Mutating a nanobody against a C40 family peptidase

The starting design is a nanobody modelled with all three binding loops, and part of its framework, against a patch of helices, strands and loops on a C40 family peptidase from Limnohabitans radicicola. All structures and outcomes here come from computation, and none has been checked in the lab.

Target sequence: MKVTADDVVRTARSWLGTPYHHQGRLKGVGVDCAGLLVGVAQELGLSDFDVMGYTMRPDGESLRRHCDMQMKSITREELAAGDVLLFTFDAHPGHLGILSTPEHLIHAYLPRRKVVEHGMDAWWWAQAAGFYRFPGVH

Starting nanobody: QVQLQESGGGLVQAGGSLRLSCAASGTDFIFDNMGWYRQAPGKERELVAGINVDGVTAYADSVKSRFTISRDNAKNTVYLQMNSLKPEDTAVYYCAASLYDISGKSYWGQGTQVTVSS

Predicted structure:
Amino acid sequence: MKVTADDVVRTARSWLGTPYHHQGRLKGVGVDCAGLLVGVAQELGLSDFDVMGYTMRPDGESLRRHCDMQMKSITREELAAGDVLLFTFDAHPGHLGILSTPEHLIHAYLPRRKVVEHGMDAWWWAQAAGFYRFPGVH
Amino acid sequence: QVQLQESGGGLVQAGGSLRLSCAASGTDFIFDNMGWYRQAPGKERELVAGINVDGVTAYADSVKSRFTISRDNAKNTVYLQMNSLKPEDTAVYYCAASLYDISGKSYWGQGTQVTVSS
């Protein structure tokens, strides 16, 4: 079975409106930023261990380390729809989202209390600290 | 109709300070992101500083430690305190604000000129 970038975007969009819940993993019920990635990957059969591993457990592990271990690190020039962005904020925990078009982001976003899709502006690009592709896509 | 209006620009000597303000009108909603961009002649517009609804900031490397962005959500206003100004800071400064909806719509001000002389 071949998973495309379009499959990733379509699956991510099926989560839109899911309420934000810390450590949540249930579509329509509750999800956090890492849980969205885990949920999308699980629905598409792209990852078996990392989805089950609950890699975003609070005991001090960084989001970057988990992304590096579980996905292909790519360059900004390689970044395309269906790919994952890691964001780092000053003094705040990291954040994750899925690029739905070259200029749009899908993510579980606490200030909006749900999974949303919106345009990337320069503020979001300035916070981008890592670019990743799900294993087995395309 | 939503309008963003910048103020506070002008001519200042190198080493000086200016404070820019940008007030939003024509709306009841609080923007998700607000920020300042600048464009010098012959250059592309660039982010100077941005701030989200919770006060999380981002700065261009060239202005870190010299510029401070802040916002007053009750007044729907964003500010840029510019200290230790240099001639290379000369540009038109634009206020921008974003709502996170499906349209991804951004609103822009008309711009205010900042000129830093040596």

Numbering runs sequentially along each chain, without an antibody scheme. In the nanobody's CDR1, Asp32 forms a salt bridge with target Arg112, and Asn33 hydrogen-bonds to target Asp121. CDR2 reaches target Phe89, His92, Pro111 and Trp123, while CDR3 lays Tyr100 against target Tyr109, His118 and Trp124. Each mutant of the nanobody is compared with the parent sequence, the best design so far.

What does p.Asn33Asp/p.Asn52Gln/p.Ile102Val do? It is predicted to diminish binding greatly, and the model cannot place the mutant reliably. In the parent, Asn33 and Asn52 both rest on target Trp123, while Ile102 only grazes the target. An aspartate at 33 would face target Asp121, so charge repulsion may contribute.

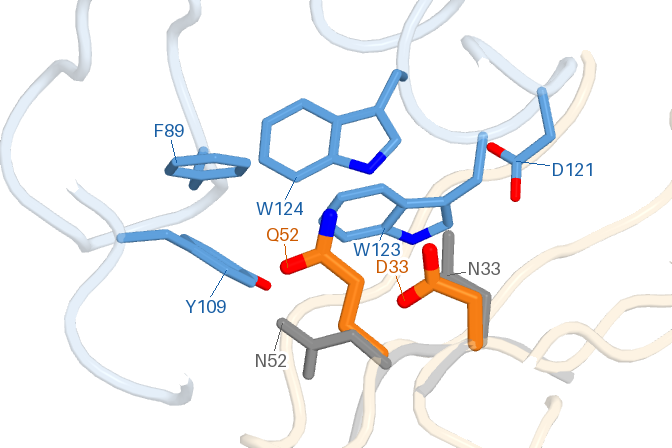
p.Asn33Asp/p.Asn52Gln overlaid on the parent's pose near target Asp121 and Trp123, with old side chains gray, new ones orange and target residues blue. Dashes in these pictures mark polar contacts in a single prediction; only those that persist from model to model count as bonds in the text.

How does p.Ala58Leu/p.Tyr100His fare? It is predicted to be deleterious, with an uncertain pose. Histidine may fill Tyr100's place against target Tyr109, His118 and Trp124 less well, or leucine may crowd the CDR2 edge near target Trp123.

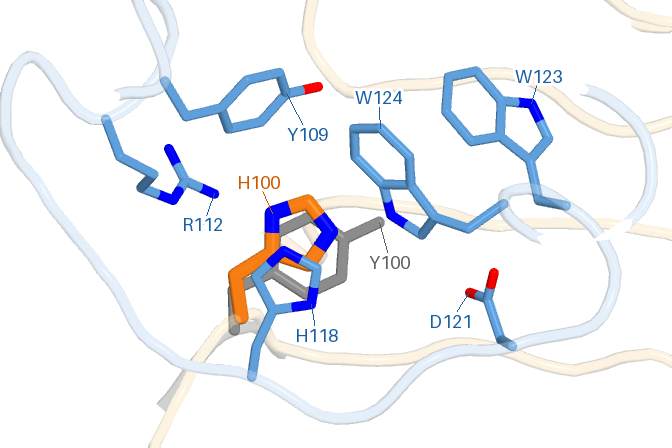
p.Tyr100His beside target Tyr109, His118 and Trp124.

What about p.Ile51Gln/p.Asp54Met/p.Ser98Ala/p.Asp101Trp? Predicted binding falls sharply, and no dependable pose emerges. Alanine lacks the hydroxyl that lets Ser98, in CDR3, hydrogen-bond to target Asp121. The other three positions make only slight contact, though tryptophan adds considerable bulk.

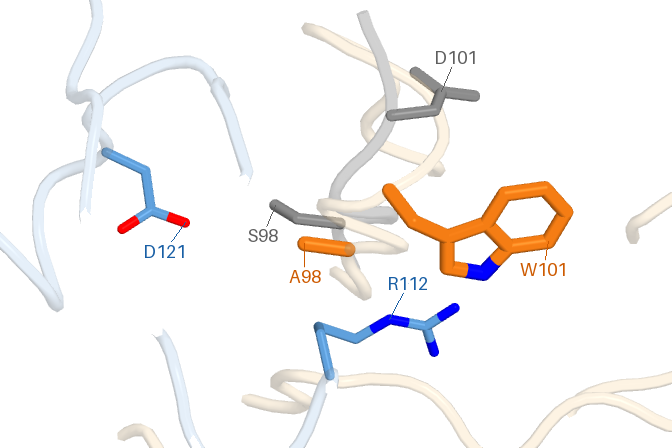
p.Ser98Ala/p.Asp101Trp with target Arg112 and Asp121.

Does p.Asp32Asn/p.Gly50Glu change anything? It is predicted to be strongly deleterious, leaving the placement unresolved. Asparagine removes the charge that pairs with target Arg112, and glutamate puts a long, charged side chain where Gly50 skims target Trp123. Either could be costly.

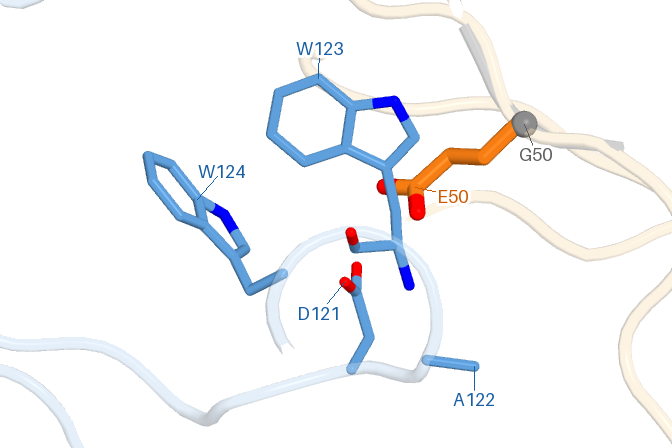
p.Gly50Glu overlaid on the parent's pose near target Ala122 and Trp123.

How does p.Gly50Asn/p.Tyr100Thr/p.Asp101Glu compare? A large loss of binding is predicted, again without a trustworthy pose. Position 50 may have little room beside target Trp123, and threonine probably cannot reach target Trp124 as Tyr100 does.

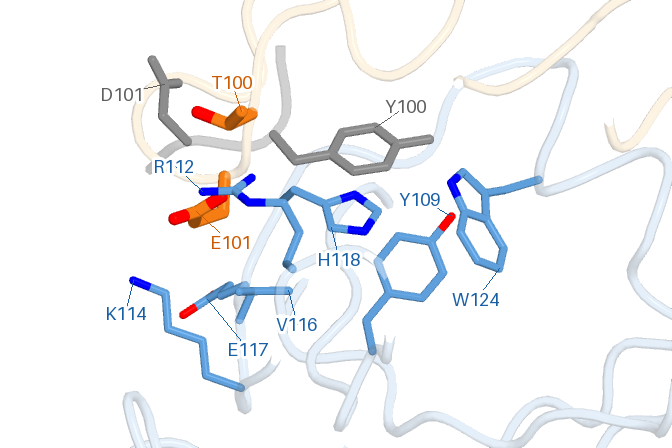
p.Tyr100Thr/p.Asp101Glu overlaid on the parent's pose near target Arg112, His118 and Trp124.

What follows from p.Asn52His/p.Tyr100Phe? The pair is predicted to diminish binding, and its pose is doubtful. Phenylalanine keeps the ring but drops the hydroxyl that bonds to target Trp124. Histidine may also disturb the hydrogen bond from position 52 to target Tyr109.

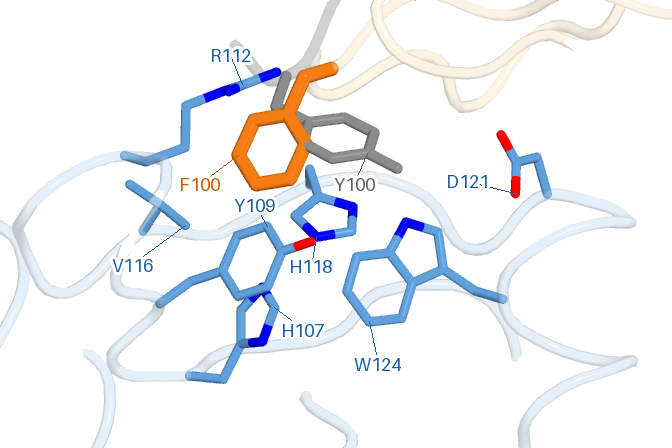
p.Tyr100Phe among target Tyr109, His118 and Trp124.

What happens with p.Asn33Trp/p.Thr57His? It is predicted to be highly deleterious, with no settled pose. Tryptophan may be too large for Asn33's spot between target Asp121 and Trp123. Thr57, in CDR2, bonds to target Gln127 through a backbone group, so histidine's effect is harder to read.

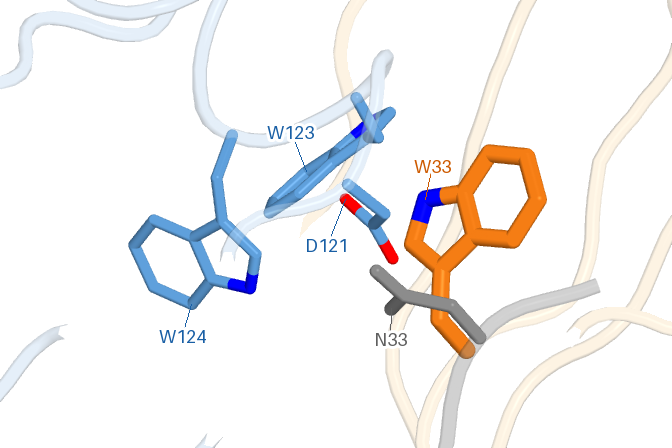
p.Asn33Trp near target Asp121, Trp123 and Trp124.

And p.Asp32Gly/p.Thr57Trp? Predicted binding drops steeply, and the model finds no convincing arrangement. Glycine gives up the salt bridge to target Arg112 and could loosen CDR1, although the bulky tryptophan may share the blame.

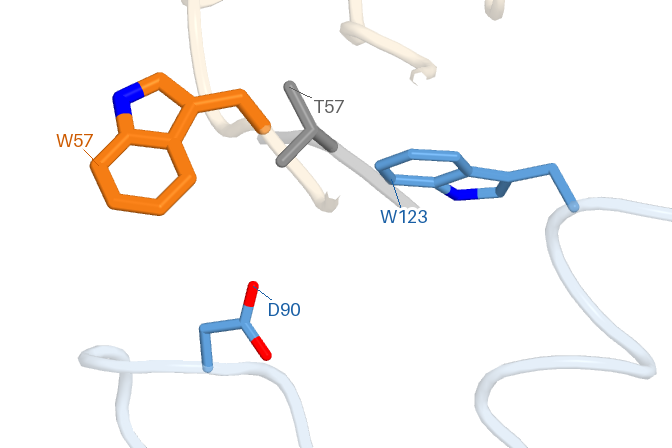
p.Thr57Trp near target Asp90 and Trp123.

Where does p.Asn33Val/p.Asn52Gln/p.Ser98Arg lead? It is predicted to diminish binding severely, with the pose in doubt. The parent's Asn33 and Ser98 both hydrogen-bond to target Asp121, and both are replaced here. Arginine could in principle pair with that aspartate, but may be too long for the site.

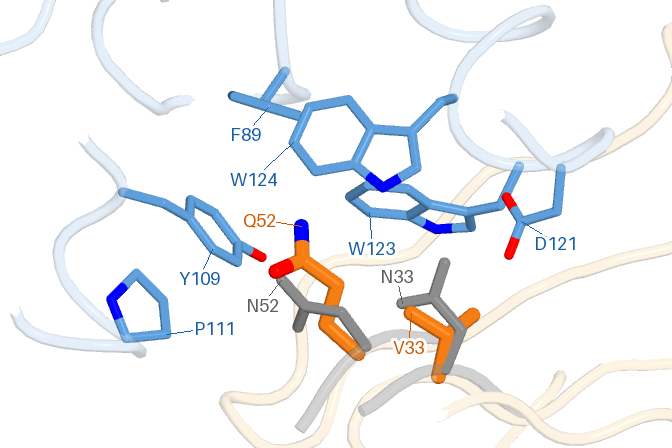
p.Asn33Val/p.Asn52Gln overlaid on the parent's pose near target Tyr109, Asp121 and Trp123.

What is the effect of p.Asn33Asp/p.Ser98Arg? This too is predicted to be strongly deleterious and cannot be placed with confidence. Both mutations bring charge close to target Asp121, where the parent has small neutral groups. Repulsion at 33 and crowding at 98 are plausible causes.

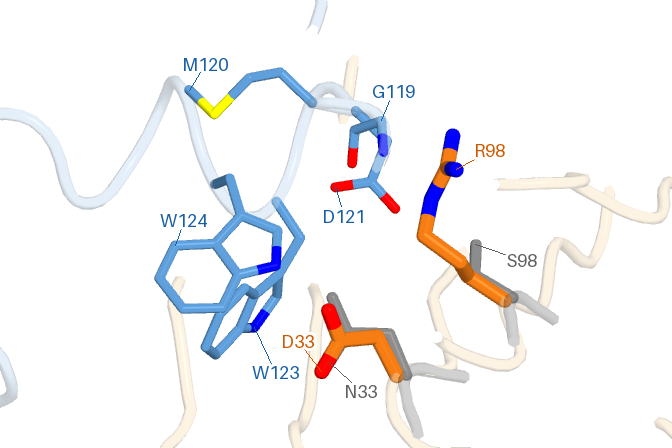
p.Asn33Asp/p.Ser98Arg around target Asp121 and Trp123.

How does p.Ser98Asn/p.Tyr100Phe do? The model predicts much weaker binding and offers no firm pose. Though conservative, these mutations alter the CDR3 hydroxyls that bond to target Asp121 and Trp124. Asparagine can also donate a hydrogen bond, but perhaps not from the same distance.

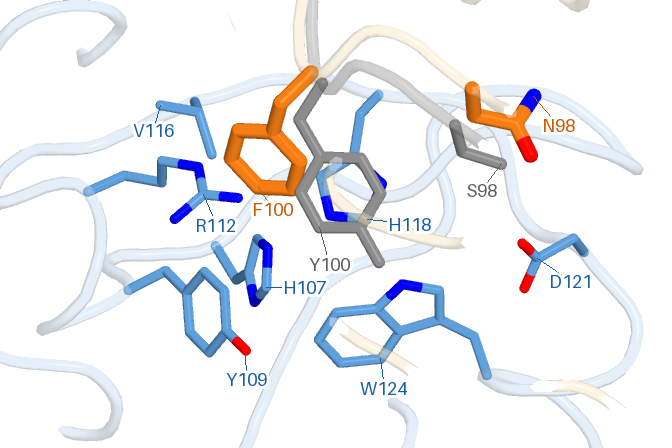
p.Ser98Asn/p.Tyr100Phe near target Tyr109, Asp121 and Trp124.

What does p.Asn33Asp/p.Asn52Gln do with Ile102 left in place? It is still predicted to diminish binding greatly, with an unreliable pose. The earlier loss therefore does not require p.Ile102Val. An acid facing target Asp121 remains a suspect, though it is never tried alone.

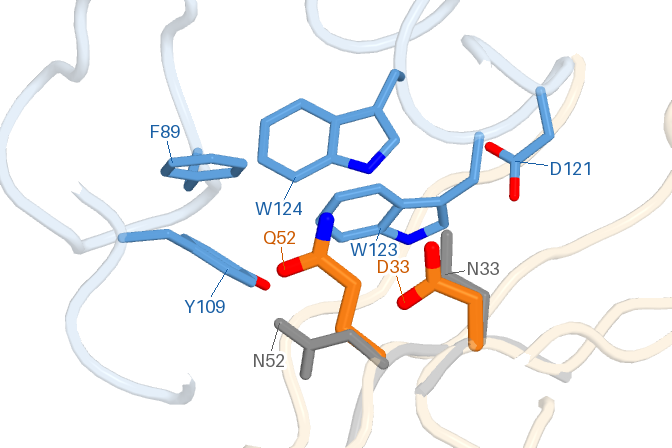
p.Asn33Asp/p.Asn52Gln overlaid on the parent's pose beside target Tyr109, Asp121 and Trp123.

What comes of p.Asn33Phe/p.Thr57Arg? It is predicted to be very deleterious, and its placement is unclear. As with tryptophan, a ring at 33 may not fit beside target Trp123, but the accompanying change near target Gln127 prevents a clean reading.

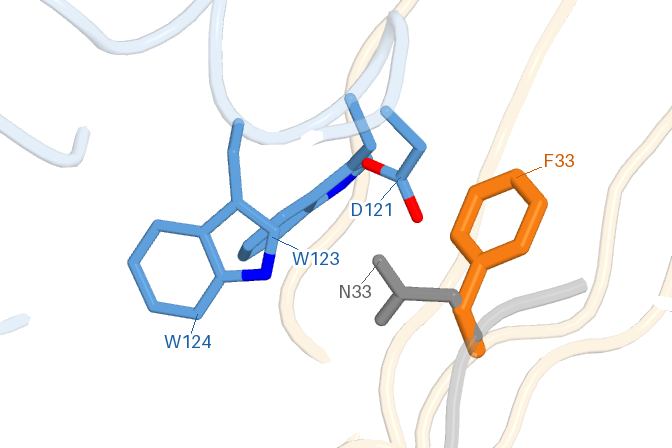
p.Asn33Phe beside target Asp121 and Trp123.

How about p.Asn33Val/p.Thr57Ile? It is predicted to boost binding and becomes the parent sequence. Val33 loses the hydrogen bond to target Asp121 but stays against target Trp123, where a compact nonpolar group may sit comfortably. Ile57 no longer bonds to target Gln127 and only brushes the surface, while the nanobody's Tyr100 now also leans on target Asp121. These contacts do not fully explain the gain. Valine's earlier poor showing probably reflects the mutations that came with it.

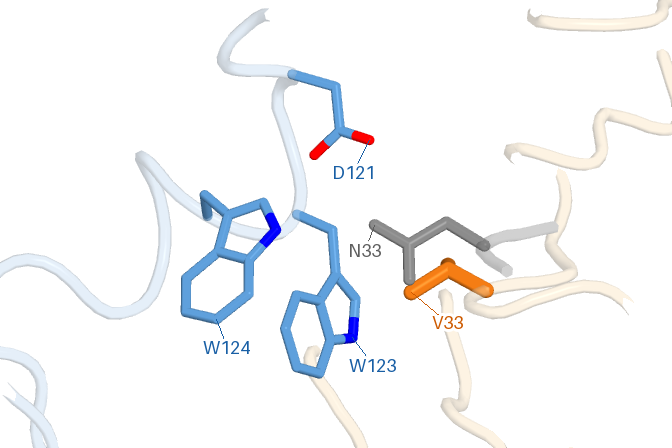
p.Asn33Val next to target Asp121, Trp123 and Trp124.

What does p.Asn52Gln/p.Asp54Asn/p.Tyr59Thr do to this parent? It is predicted to be highly beneficial, and all three mutations are carried forward. Gln52 rests on target Trp123 as asparagine did, so glutamine is tolerated in this setting. The neutral Asn54 settles against target Pro111, which aspartate hardly reached. Tyr59 had no steady contact, whereas Thr59 hydrogen-bonds to target Asp90 through both side chain and backbone.

The nanobody's Ile57 also pairs backbone to backbone with that aspartate, and its Val56 leaves target Trp123. In the framework, Tyr37 gains a bond to the backbone of target Trp123, and Leu47 shifts from target Ala122 to Ala126. Anchoring the Asp90 loop may explain the gain, but no mutation is isolated.

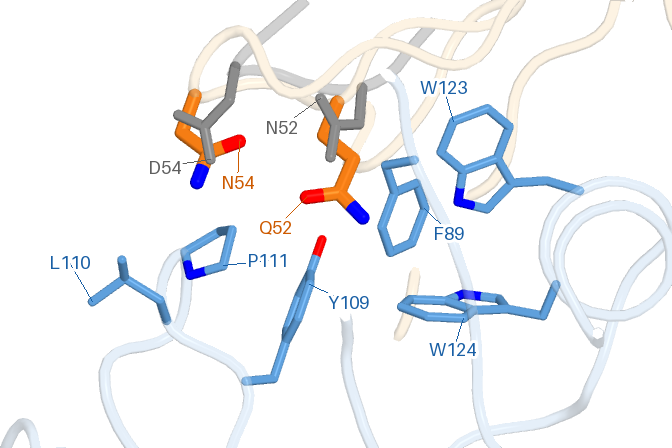
p.Asn52Gln/p.Asp54Asn near target Pro111 and Trp123.

What is the result of p.Val53Ile/p.Asp101Trp? It is predicted to diminish binding sharply, without a credible pose, so the parent stays. Isoleucine enlarges a CDR2 residue already against target Pro111. Tryptophan at 101, present in an earlier deleterious mutant too, may crowd target Arg112 and His118.

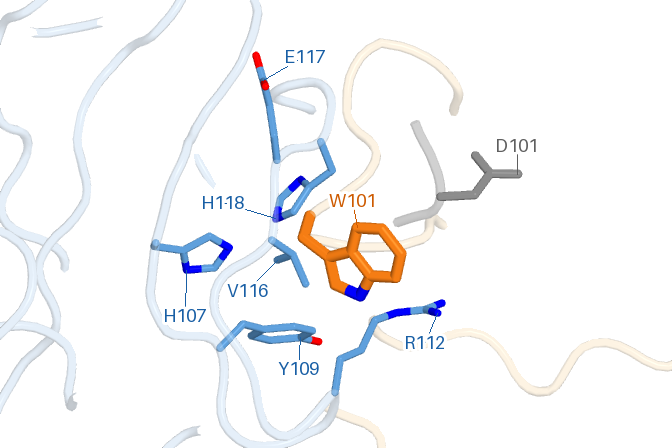
p.Asp101Trp overlaid on the parent's pose near target Arg112, Glu117 and His118.

How does p.Val56Ile/p.Thr59His/p.Tyr100Pro/p.Ser106Thr fare? The set is predicted to be beneficial and is kept. Ile56 still lies on target Phe89 and His92, and His59 preserves the bonds to target Asp90. Pro100 gives up tyrosine's hydrogen bonds to target Asp121 and Trp124, but sits against target Tyr109, Arg112 and His118. Thr106 touches target Ala122 and bonds to its backbone, where serine only skimmed target Asp121.

Elsewhere in CDR3, Asp101 gains a backbone pairing with target Gly119, Ile102 bonds to target His104, and Ser98 presses on target Asp121. In CDR2, Ala58 loses contact with target Gln127. Proline may shape the loop in a way that histidine, threonine and phenylalanine did not, though the credit belongs to the whole set.

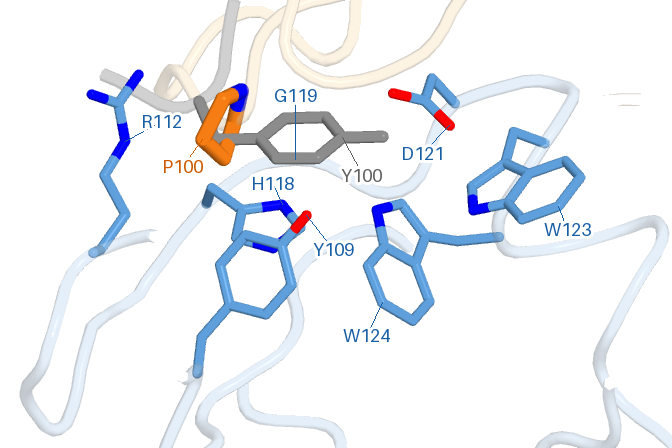
p.Tyr100Pro against target Tyr109, Arg112 and His118.

This mutant is the best design overall, with a confidently modelled interface and far better predicted binding than the start.

Final nanobody: QVQLQESGGGLVQAGGSLRLSCAASGTDFIFDVMGWYRQAPGKERELVAGIQVNGIIAHADSVKSRFTISRDNAKNTVYLQMNSLKPEDTAVYYCAASLPDISGKTYWGQGTQVTVSS

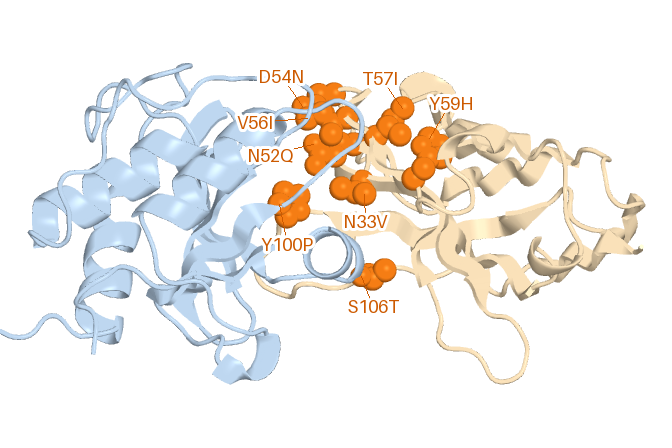
The whole final complex, with the target pale blue, the nanobody pale orange and side chains that differ from the start as orange spheres.

The predictions favor surrounding target Trp123 with a compact nonpolar residue at nanobody position 33, along with Leu47, Gln52 and Ala58. They favor an aliphatic side chain at 56 for target Phe89 and His92, and a hydrogen-bonding threonine or histidine at 59 for target Asp90, which also forms a salt bridge with framework Lys64. The nanobody's Asp32 supplies the charge for target Arg112, and Ser98 a small hydroxyl for target Asp121. Pro100 and Thr106 accompany a CDR3 held closely by backbone hydrogen bonds.

The predictions disfavor mutants with an acid or aromatic ring at 33, larger residues at 50 or 98, tryptophan at 101, or no negative charge at 32. Because every mutation came in combination, these are tendencies rather than separately established effects.